Designing a minibinder against a putative Fis-like DNA-binding protein

Our target was a putative Fis-like DNA-binding protein from Gammaproteobacteria. The site was mostly helical, with a hydrophobic patch beside a stretch of glutamates and other polar residues.

The target sequence: MAYPKPEALPMSYSQVIPLRIQVQLALQDYFRQLGEQAPANLYKLVMEEVEQPLLESAMRYTRGNQTRAAEILGINRSTLRKKLKHYHLE

The starting binder, 81 residues long: MSAKEEKEEYLEIAEKYLEKYKKTKSKKDLFKFKRYLRKAAAAGGISLIELMGAILMIAAKSKSDDPEKDGEEVLKWLRSQ

Here is the predicted structure of the unmutated complex.
């Protein structure tokens, strides 16, 4: 079976498609709709939508422990601190 | 509380922060707006990537990079889901 469905959990179809493919499809639609317009700040637009909830989740999981959050995120603590300041999560 | 009631509660909070952002122009208020959009989407069964896709599509159609205008359209879209 290509797509097993656990009947005990509510699950949208998007939960069984790999994240990489979901991002790819969203960006294909974006570029198609954009047409001849120049994209602006695409990296920031996409990355902030993912990064903010990632940092929020890591901080919640570690109950605010920045050292532990940096460890599980795989980034050094100074980098995490700069990102937290950017998103006003400190 | 039902999923629909929870979604609407988060949308009301998100709308409050968008209105605050219009006055303050503060990134803090914009990030709060985005946080409650994500909470509303989750309550309504909309994944993070689905929400991102809607944000991207709205940005492409608006022909501007105006967070206030795009934010209003994202709120409208999410309410219709």
């Amino acid at each position: 079976m290509a797509y097993p469905k656990p009947e005990a959990l509510p699950m949208s179809y998007s939960q069984v498609i790999p994240l990489r493919i979901q991002v790819q499809l969203a960006l294909q639609d974006y570029f198609r709709q954009l047409g001849e317009q120049a994209p602006a700040n695409l990296y920031k637009l996409v990355m902030e939508e993912v990064e903010q909830p990632l940092l929020e989740s890591a901080m919640r999981y570690t109950r605010g422990n920045q050292t532990r959050a940096a460890e599980i995120l795989g980034i050094n603590r100074s980098t995490l601190r700069k990102k937290l300041k950017h998103y006003h999560l400190e | 509380m039902s999923a629909k009631e929870e979604k609407e509660e988060y949308l009301e909070i998100a709308e409050k922060y968008l209105e605050k952002y219009k006055k303050t122009k503060s990134k803090k208020d914009l990030f709060k707006f985005k946080r409650y959009l994500r909470k509303a989407a989750a309550a309504g069964g909309i994944s993070l990537i689905e929400l991102m896709g809607a944000i991207l599509m709205i940005a492409a159609k608006s022909k501007s990079d105006d967070p206030e205008k795009d934010g209003e359209e994202v709120l409208k879209w999410l309410r219709s889901q």

At the start, binder helix 2 faced the polar stretch, pairing K34, R35 and R38 with target E49 and E56. Helix 3 laid I49, M52, L56 and A60 along the more hydrophobic surface. Every structure here was predicted, and every binding outcome was computed from those structures rather than measured. Each trial began from the best design so far, which we call the reference.

Trial 1. According to the structural model, F31→Y + K39→W increased binding. The tyrosine, on helix 2, kept the old ring's contacts, reached target H88 and added hydrogen bonds to target E48 and H86. W39 only grazed target R60. The new hydroxyl seemed the likelier contributor, but neither mutation was tested alone. Both were carried forward.

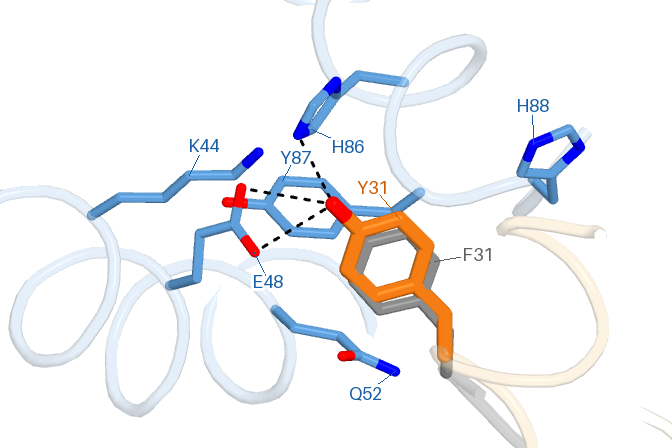
F31→Y beside target E48, Q52 and H86, with the old side chain gray, the new one orange and target residues blue. Each close-up shows one of several predicted models, with close polar atoms joined by dashes; only those that persist from model to model count as bonds in the text.

Trial 2. Versus the reference, L56→W + A60→M was predicted to be a far weaker binder. On helix 3, L56 had nestled against target Y30, L45 and V46, and A60 against target Y30, Q33 and L34. The variant could not be placed reliably, perhaps because tryptophan overfilled the leucine's space.

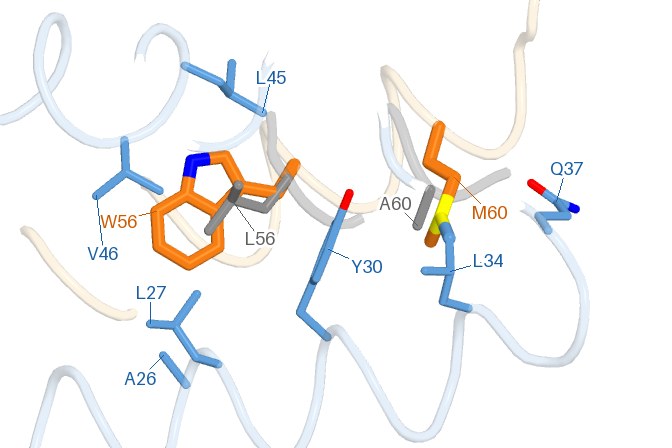
L56→W + A60→M among target Y30, L34, L45 and V46.

Trial 3. With K28→Y, the modelled grip on the target loosened. Lysine and tyrosine both rested against target H88 from helix 2, and binder D65 even gained a hydrogen bond to target N41. The contacts did not explain the loss, and the lysine stayed.

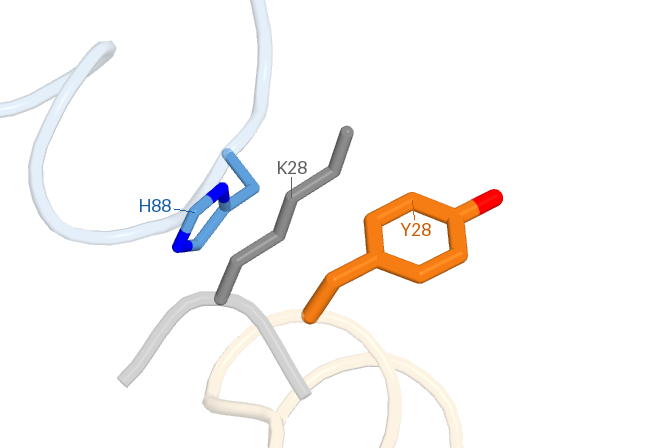
K28→Y next to target H88.

Trial 4. After L56→Y + S62→L, the binder showed a large loss in predicted affinity, and no dependable binding arrangement emerged. S62, further along helix 3, had made no lasting target contact. Suspicion therefore fell on the bulky, polar-tipped ring replacing L56 in the hydrophobic patch, though either change could have contributed.

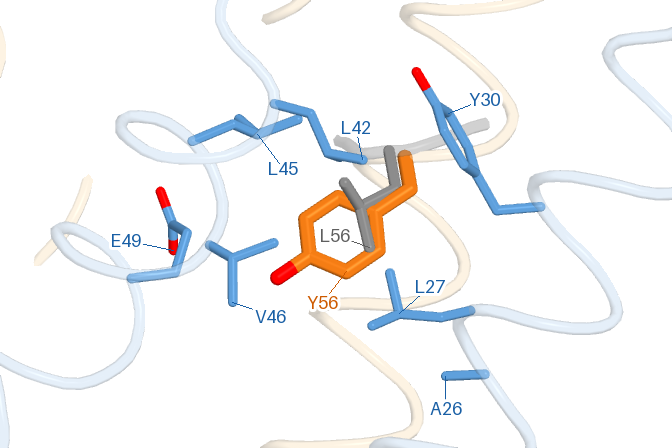
L56→Y among target Y30, L42, L45 and V46.

Trial 5. In the model, Y31→E + L56→A greatly decreased binding and left the binder's position uncertain. Glutamate removed an aromatic ring and would have put a negative charge near target E48, while alanine gave up most of the leucine's hydrophobic surface. Both contact helices plausibly suffered.

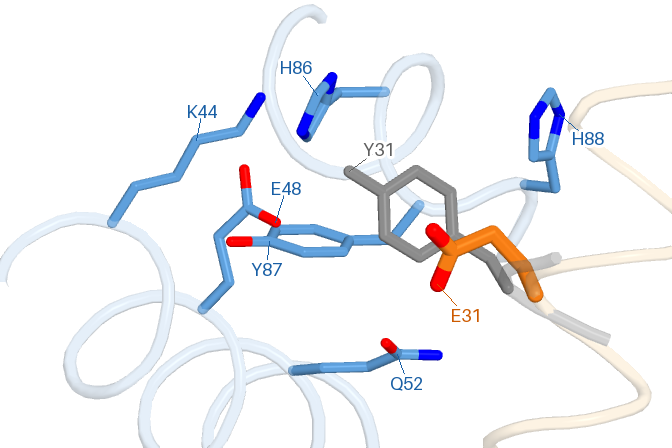
Y31→E near target E48, Q52, H86 and Y87.

Trial 6. Against the reference, M52→Q + L56→V was computed to be much the weaker binder, with no convincing fit. Binder M52 and L56, a turn apart, had together covered target V23, Y30, L45 and V46. A polar amide and a shorter, branched side chain probably matched that greasy surface poorly.

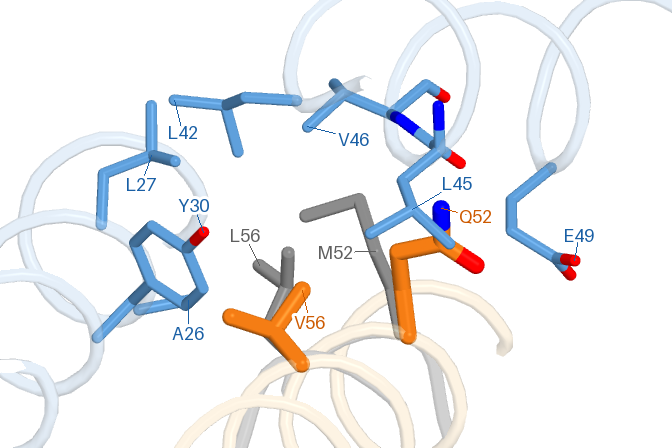
M52→Q + L56→V, laid onto the earlier design's pose, near target Y30, L45 and V46.

Trial 7. The predicted grip of D65→V neither tightened nor loosened. In this binder loop, aspartate had brushed target A40, and valine brushed A40 and N41. Binder M52 and L56 lost contact with target V46 at no evident cost. The loop position looked peripheral, and the reference stood.

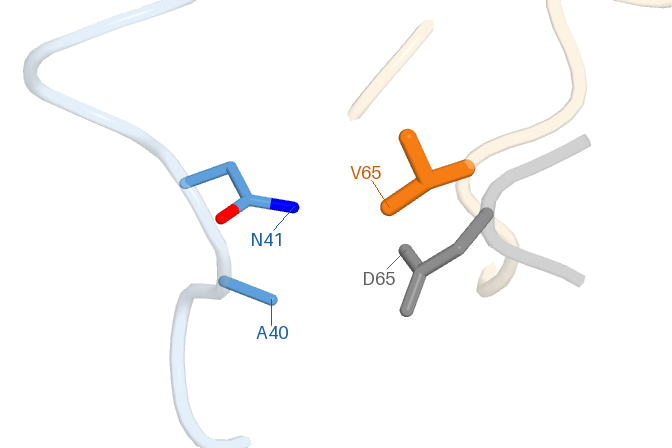
D65→V beside target A40 and N41.

Trial 8. After R35→G, predicted affinity fell below that of the reference. The arginine had reached from helix 2 to lie against target E56 and form a salt bridge, whereas glycine scarcely met target Q52. Losing the charge pair was a likely cause, and glycine may also have destabilized the helix.

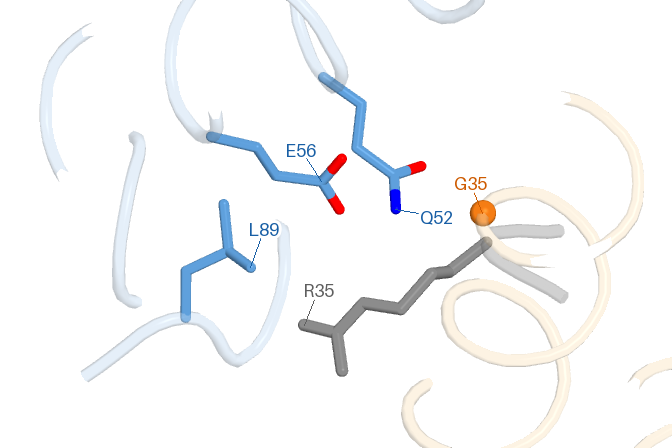
R35→G near target Q52, E56 and L89.

Trial 9. According to the model, I49→V + A60→M increased binding. Binder position 49 moved from target L19 and Q22 to Q22 and V23. Methionine kept alanine's partners, target Y30, Q33 and L34, without the backbone hydrogen bond to Q37. Binder L56 gained target L42 and binder M57 gained target Y30, while binder K61 left target Q33. Helix 3 seemed to sit more snugly, though the credit could not be divided. Both mutations entered the reference, which made tryptophan the likelier problem in trial 2.

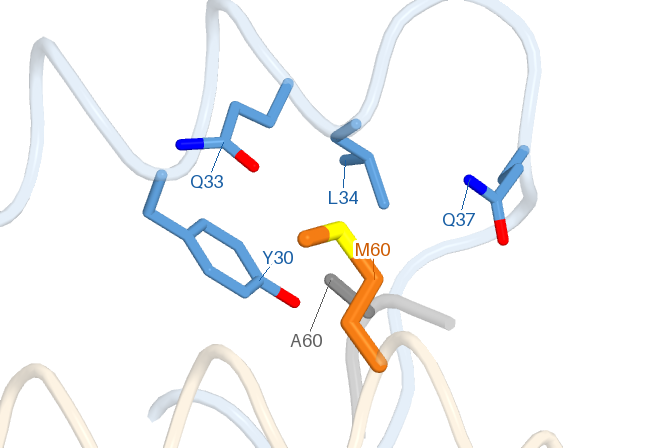
A60→M among target Y30, Q33, L34 and Q37.

Trial 10. Versus this new reference, W39→R + A59→F was predicted to bind more weakly. On helix 3, phenylalanine turned a glancing contact with target L45 into real packing. On helix 2, however, arginine brought a positive charge close to target R60. Repulsion may have outweighed the packing, although the ring could have had its own cost.

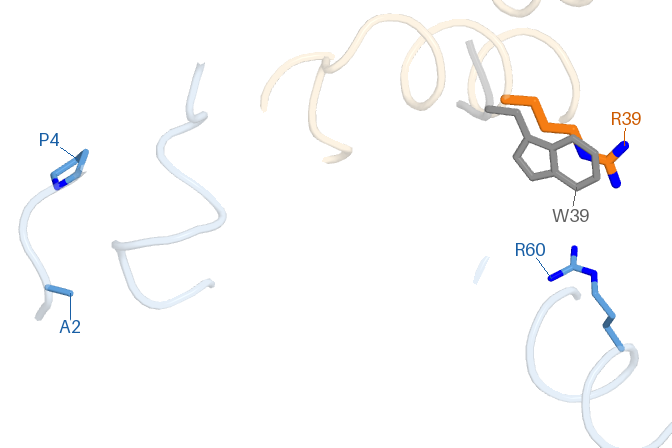
W39→R near target A2, P4 and R60.

Trial 11. With E6→M + K63→A, the computed grip stayed about the same. Position 6, on helix 1, lay off the interface in either form, and the loop lysine gave up only a faint touch on target Q37. Neither mutation was kept.

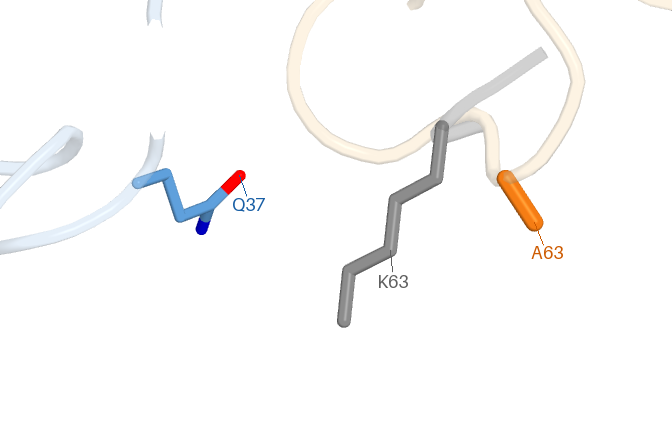
K63→A near target Q37.

Trial 12. After E6→M + K28→R, expected affinity was roughly level with the reference, which was retained. M6 again found no partner, and arginine leaned on target H88 as lysine had. Set beside trial 3, this suggested that a long, positively charged side chain suited position 28.

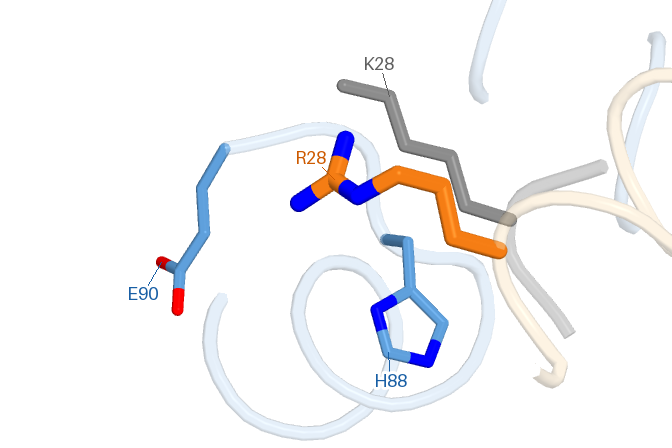
K28→R beside target H88 and E90.

Trial 13. The model indicated that L48→M + L56→G sharply decreased binding, and it offered no trustworthy complex. On helix 3, L48 had touched target V50, and L56 had by now engaged target Y30, L42, L45 and V46. Glycine would have vacated that patch and loosened the helix, while the methionine's share remained unknown.

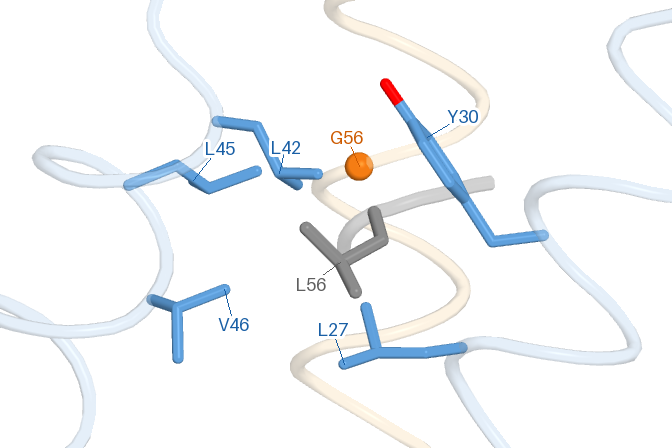
L56→G among target Y30, L42, L45 and V46.

Trial 14. Compared with the reference, K28→W + I55→M was a far weaker binder in the prediction. Tryptophan still met target H88, and methionine, on helix 3, still met target E49. Binder Y31 lost its packing against target H86, while binder K34 gained a salt bridge to target E49. These modest shifts did not account for so large a drop.

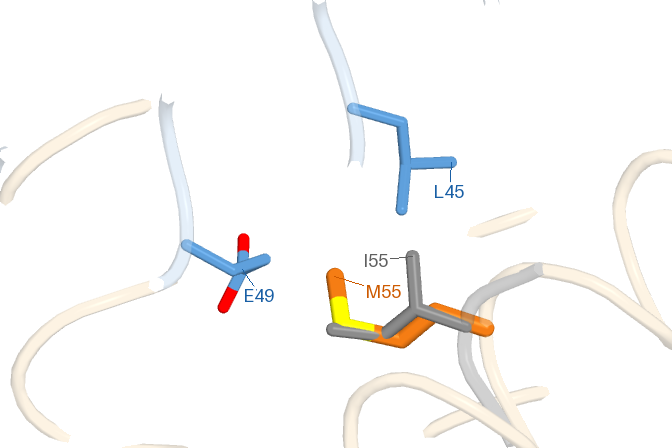
I55→M beside target L45 and E49.

Trial 15. With L30→Y on binder helix 2, the modelled grip tightened, and this variant became the reference. Neither side chain made sustained contact with the target, but binder K34 gained its salt bridge to target E49. Tyrosine may have helped indirectly by adjusting the helix. That bridge had also appeared in trial 14, however, so it was no guarantee of improvement.

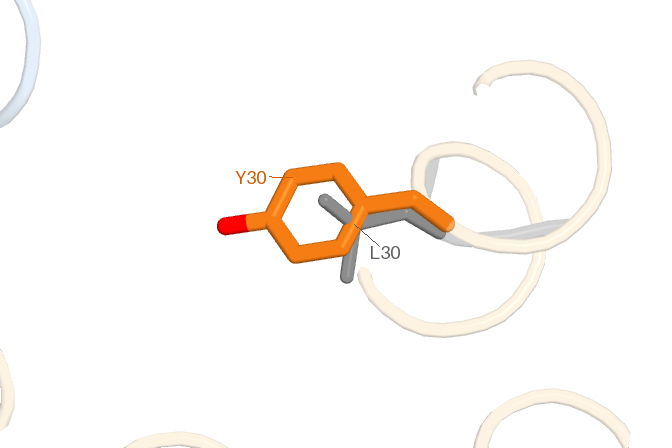
L30→Y on the binder, with no target residue close enough to be drawn.

Trial 16. After L48→M + M52→E, predicted affinity dropped steeply, and the binder found no reliable seat. Its L48 had contacted target V50, and its M52 had lain against target V46 and E49. Glutamate would have faced both a hydrophobic neighbour and a like charge. Still, L48→M had now appeared in two large losses and could not be cleared.

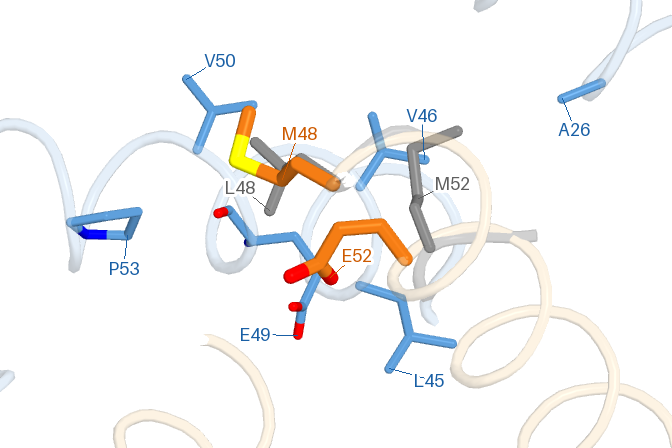
L48→M + M52→E, laid onto the earlier design's pose, near target V46, E49 and V50.

Trial 17. According to the model, R38→K + W39→I decreased binding. Lysine preserved the salt bridge to target E49 and the contact with P53, but lost arginine's hydrogen bonds to target Q52 and the E48 backbone, along with its packing against Q52. Binder position 39 had no stable partner either way. Arginine's branched head therefore seemed to offer more than charge.

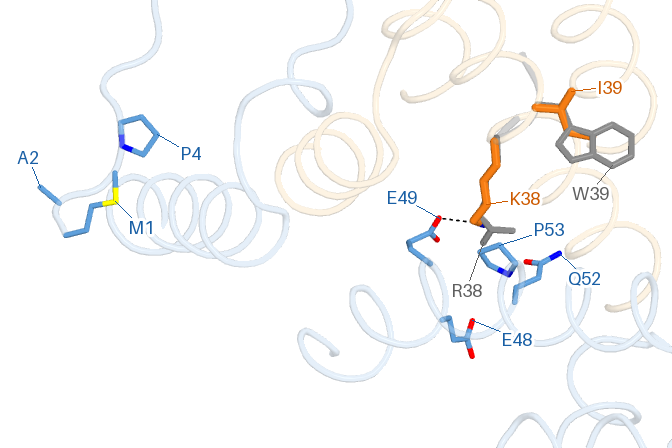
R38→K + W39→I near target E48, E49, Q52 and P53.

Trial 18. Versus the reference, Y10→E + L56→A was expected to be the weaker binder. Position 10, on helix 1, stayed clear of the target. Alanine retained target Y30 but lost L42, L45 and V46, while binder M52 picked up target L27. The shrunken hydrophobic contact was the likeliest cause, though an effect of E10 on the binder's fold remained possible.

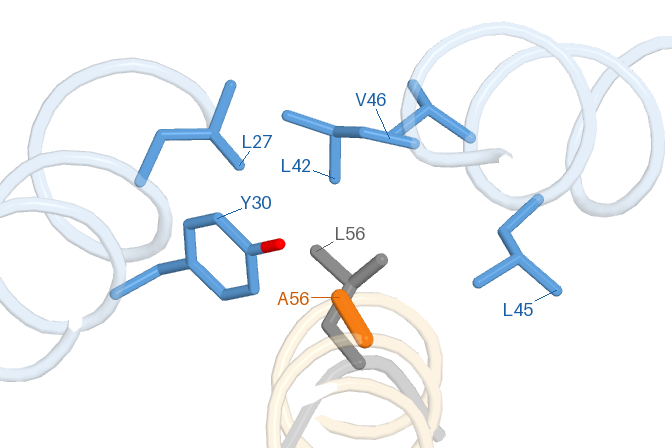
L56→A among target L27, Y30, L42, L45 and V46.

Trial 19. With K28→S + L56→P, the predicted grip loosened greatly. Serine still touched target H88, and proline kept target Y30 and L42 but lost L45 and V46. New contacts from binder K27 to target H88 and binder M52 to target V23 did not compensate. Proline probably strained helix 3, and losing the lysine may have added to the cost.

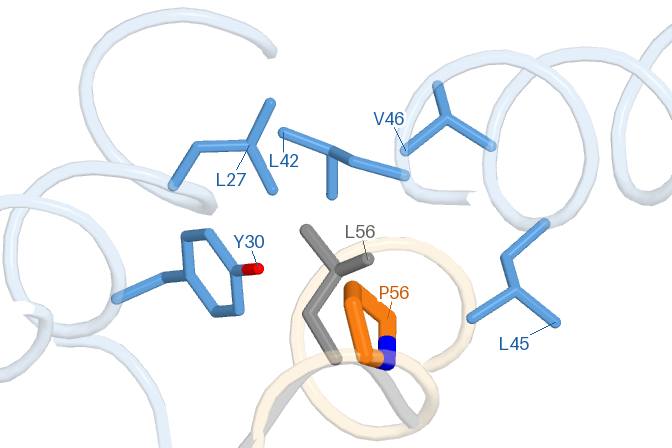
L56→P among target Y30, L42, L45 and V46.

The best design overall came from trial 15. It carried L30→Y + F31→Y + K39→W + I49→V + A60→M, had a confidently modelled interface, and was predicted to bind far better than the starting binder.

Its sequence: MSAKEEKEEYLEIAEKYLEKYKKTKSKKDYYKFKRYLRWAAAAGGISLVELMGAILMIAMKSKSDDPEKDGEEVLKWLRSQ

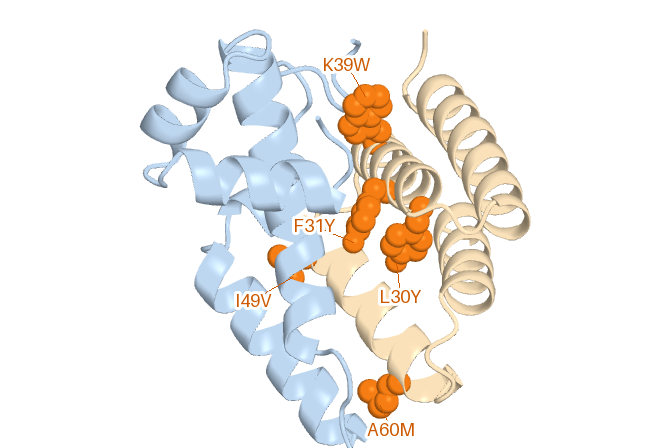
The whole final complex, with the target pale blue, the binder pale orange and side chains that differ from the start as orange spheres.

So what did this target want from a binder? On helix 3, the predictions favored a hydrophobic face centred on L56, seated against target Y30, L42, L45 and V46. Every variant that replaced this leucine fared worse, although each also carried a second mutation. Binder L48, M52, I55 and M57 extended that face, and V49 and M60 were favored as a pair.

On helix 2, the predictions favored a hydrogen-bonding aromatic ring at position 31, facing target E48 and H86, and positive side chains at 34, 35 and 38 for target E49 and E56, with arginine the apparent preference at 35 and 38. Lysine or arginine suited binder position 28, and tyrosine at binder position 30 helped without a direct contact. The models argued against oversized, undersized or helix-breaking residues at 56, polar or acidic ones at 52, aromatic ones at 28, and like charges beside target E48 or R60.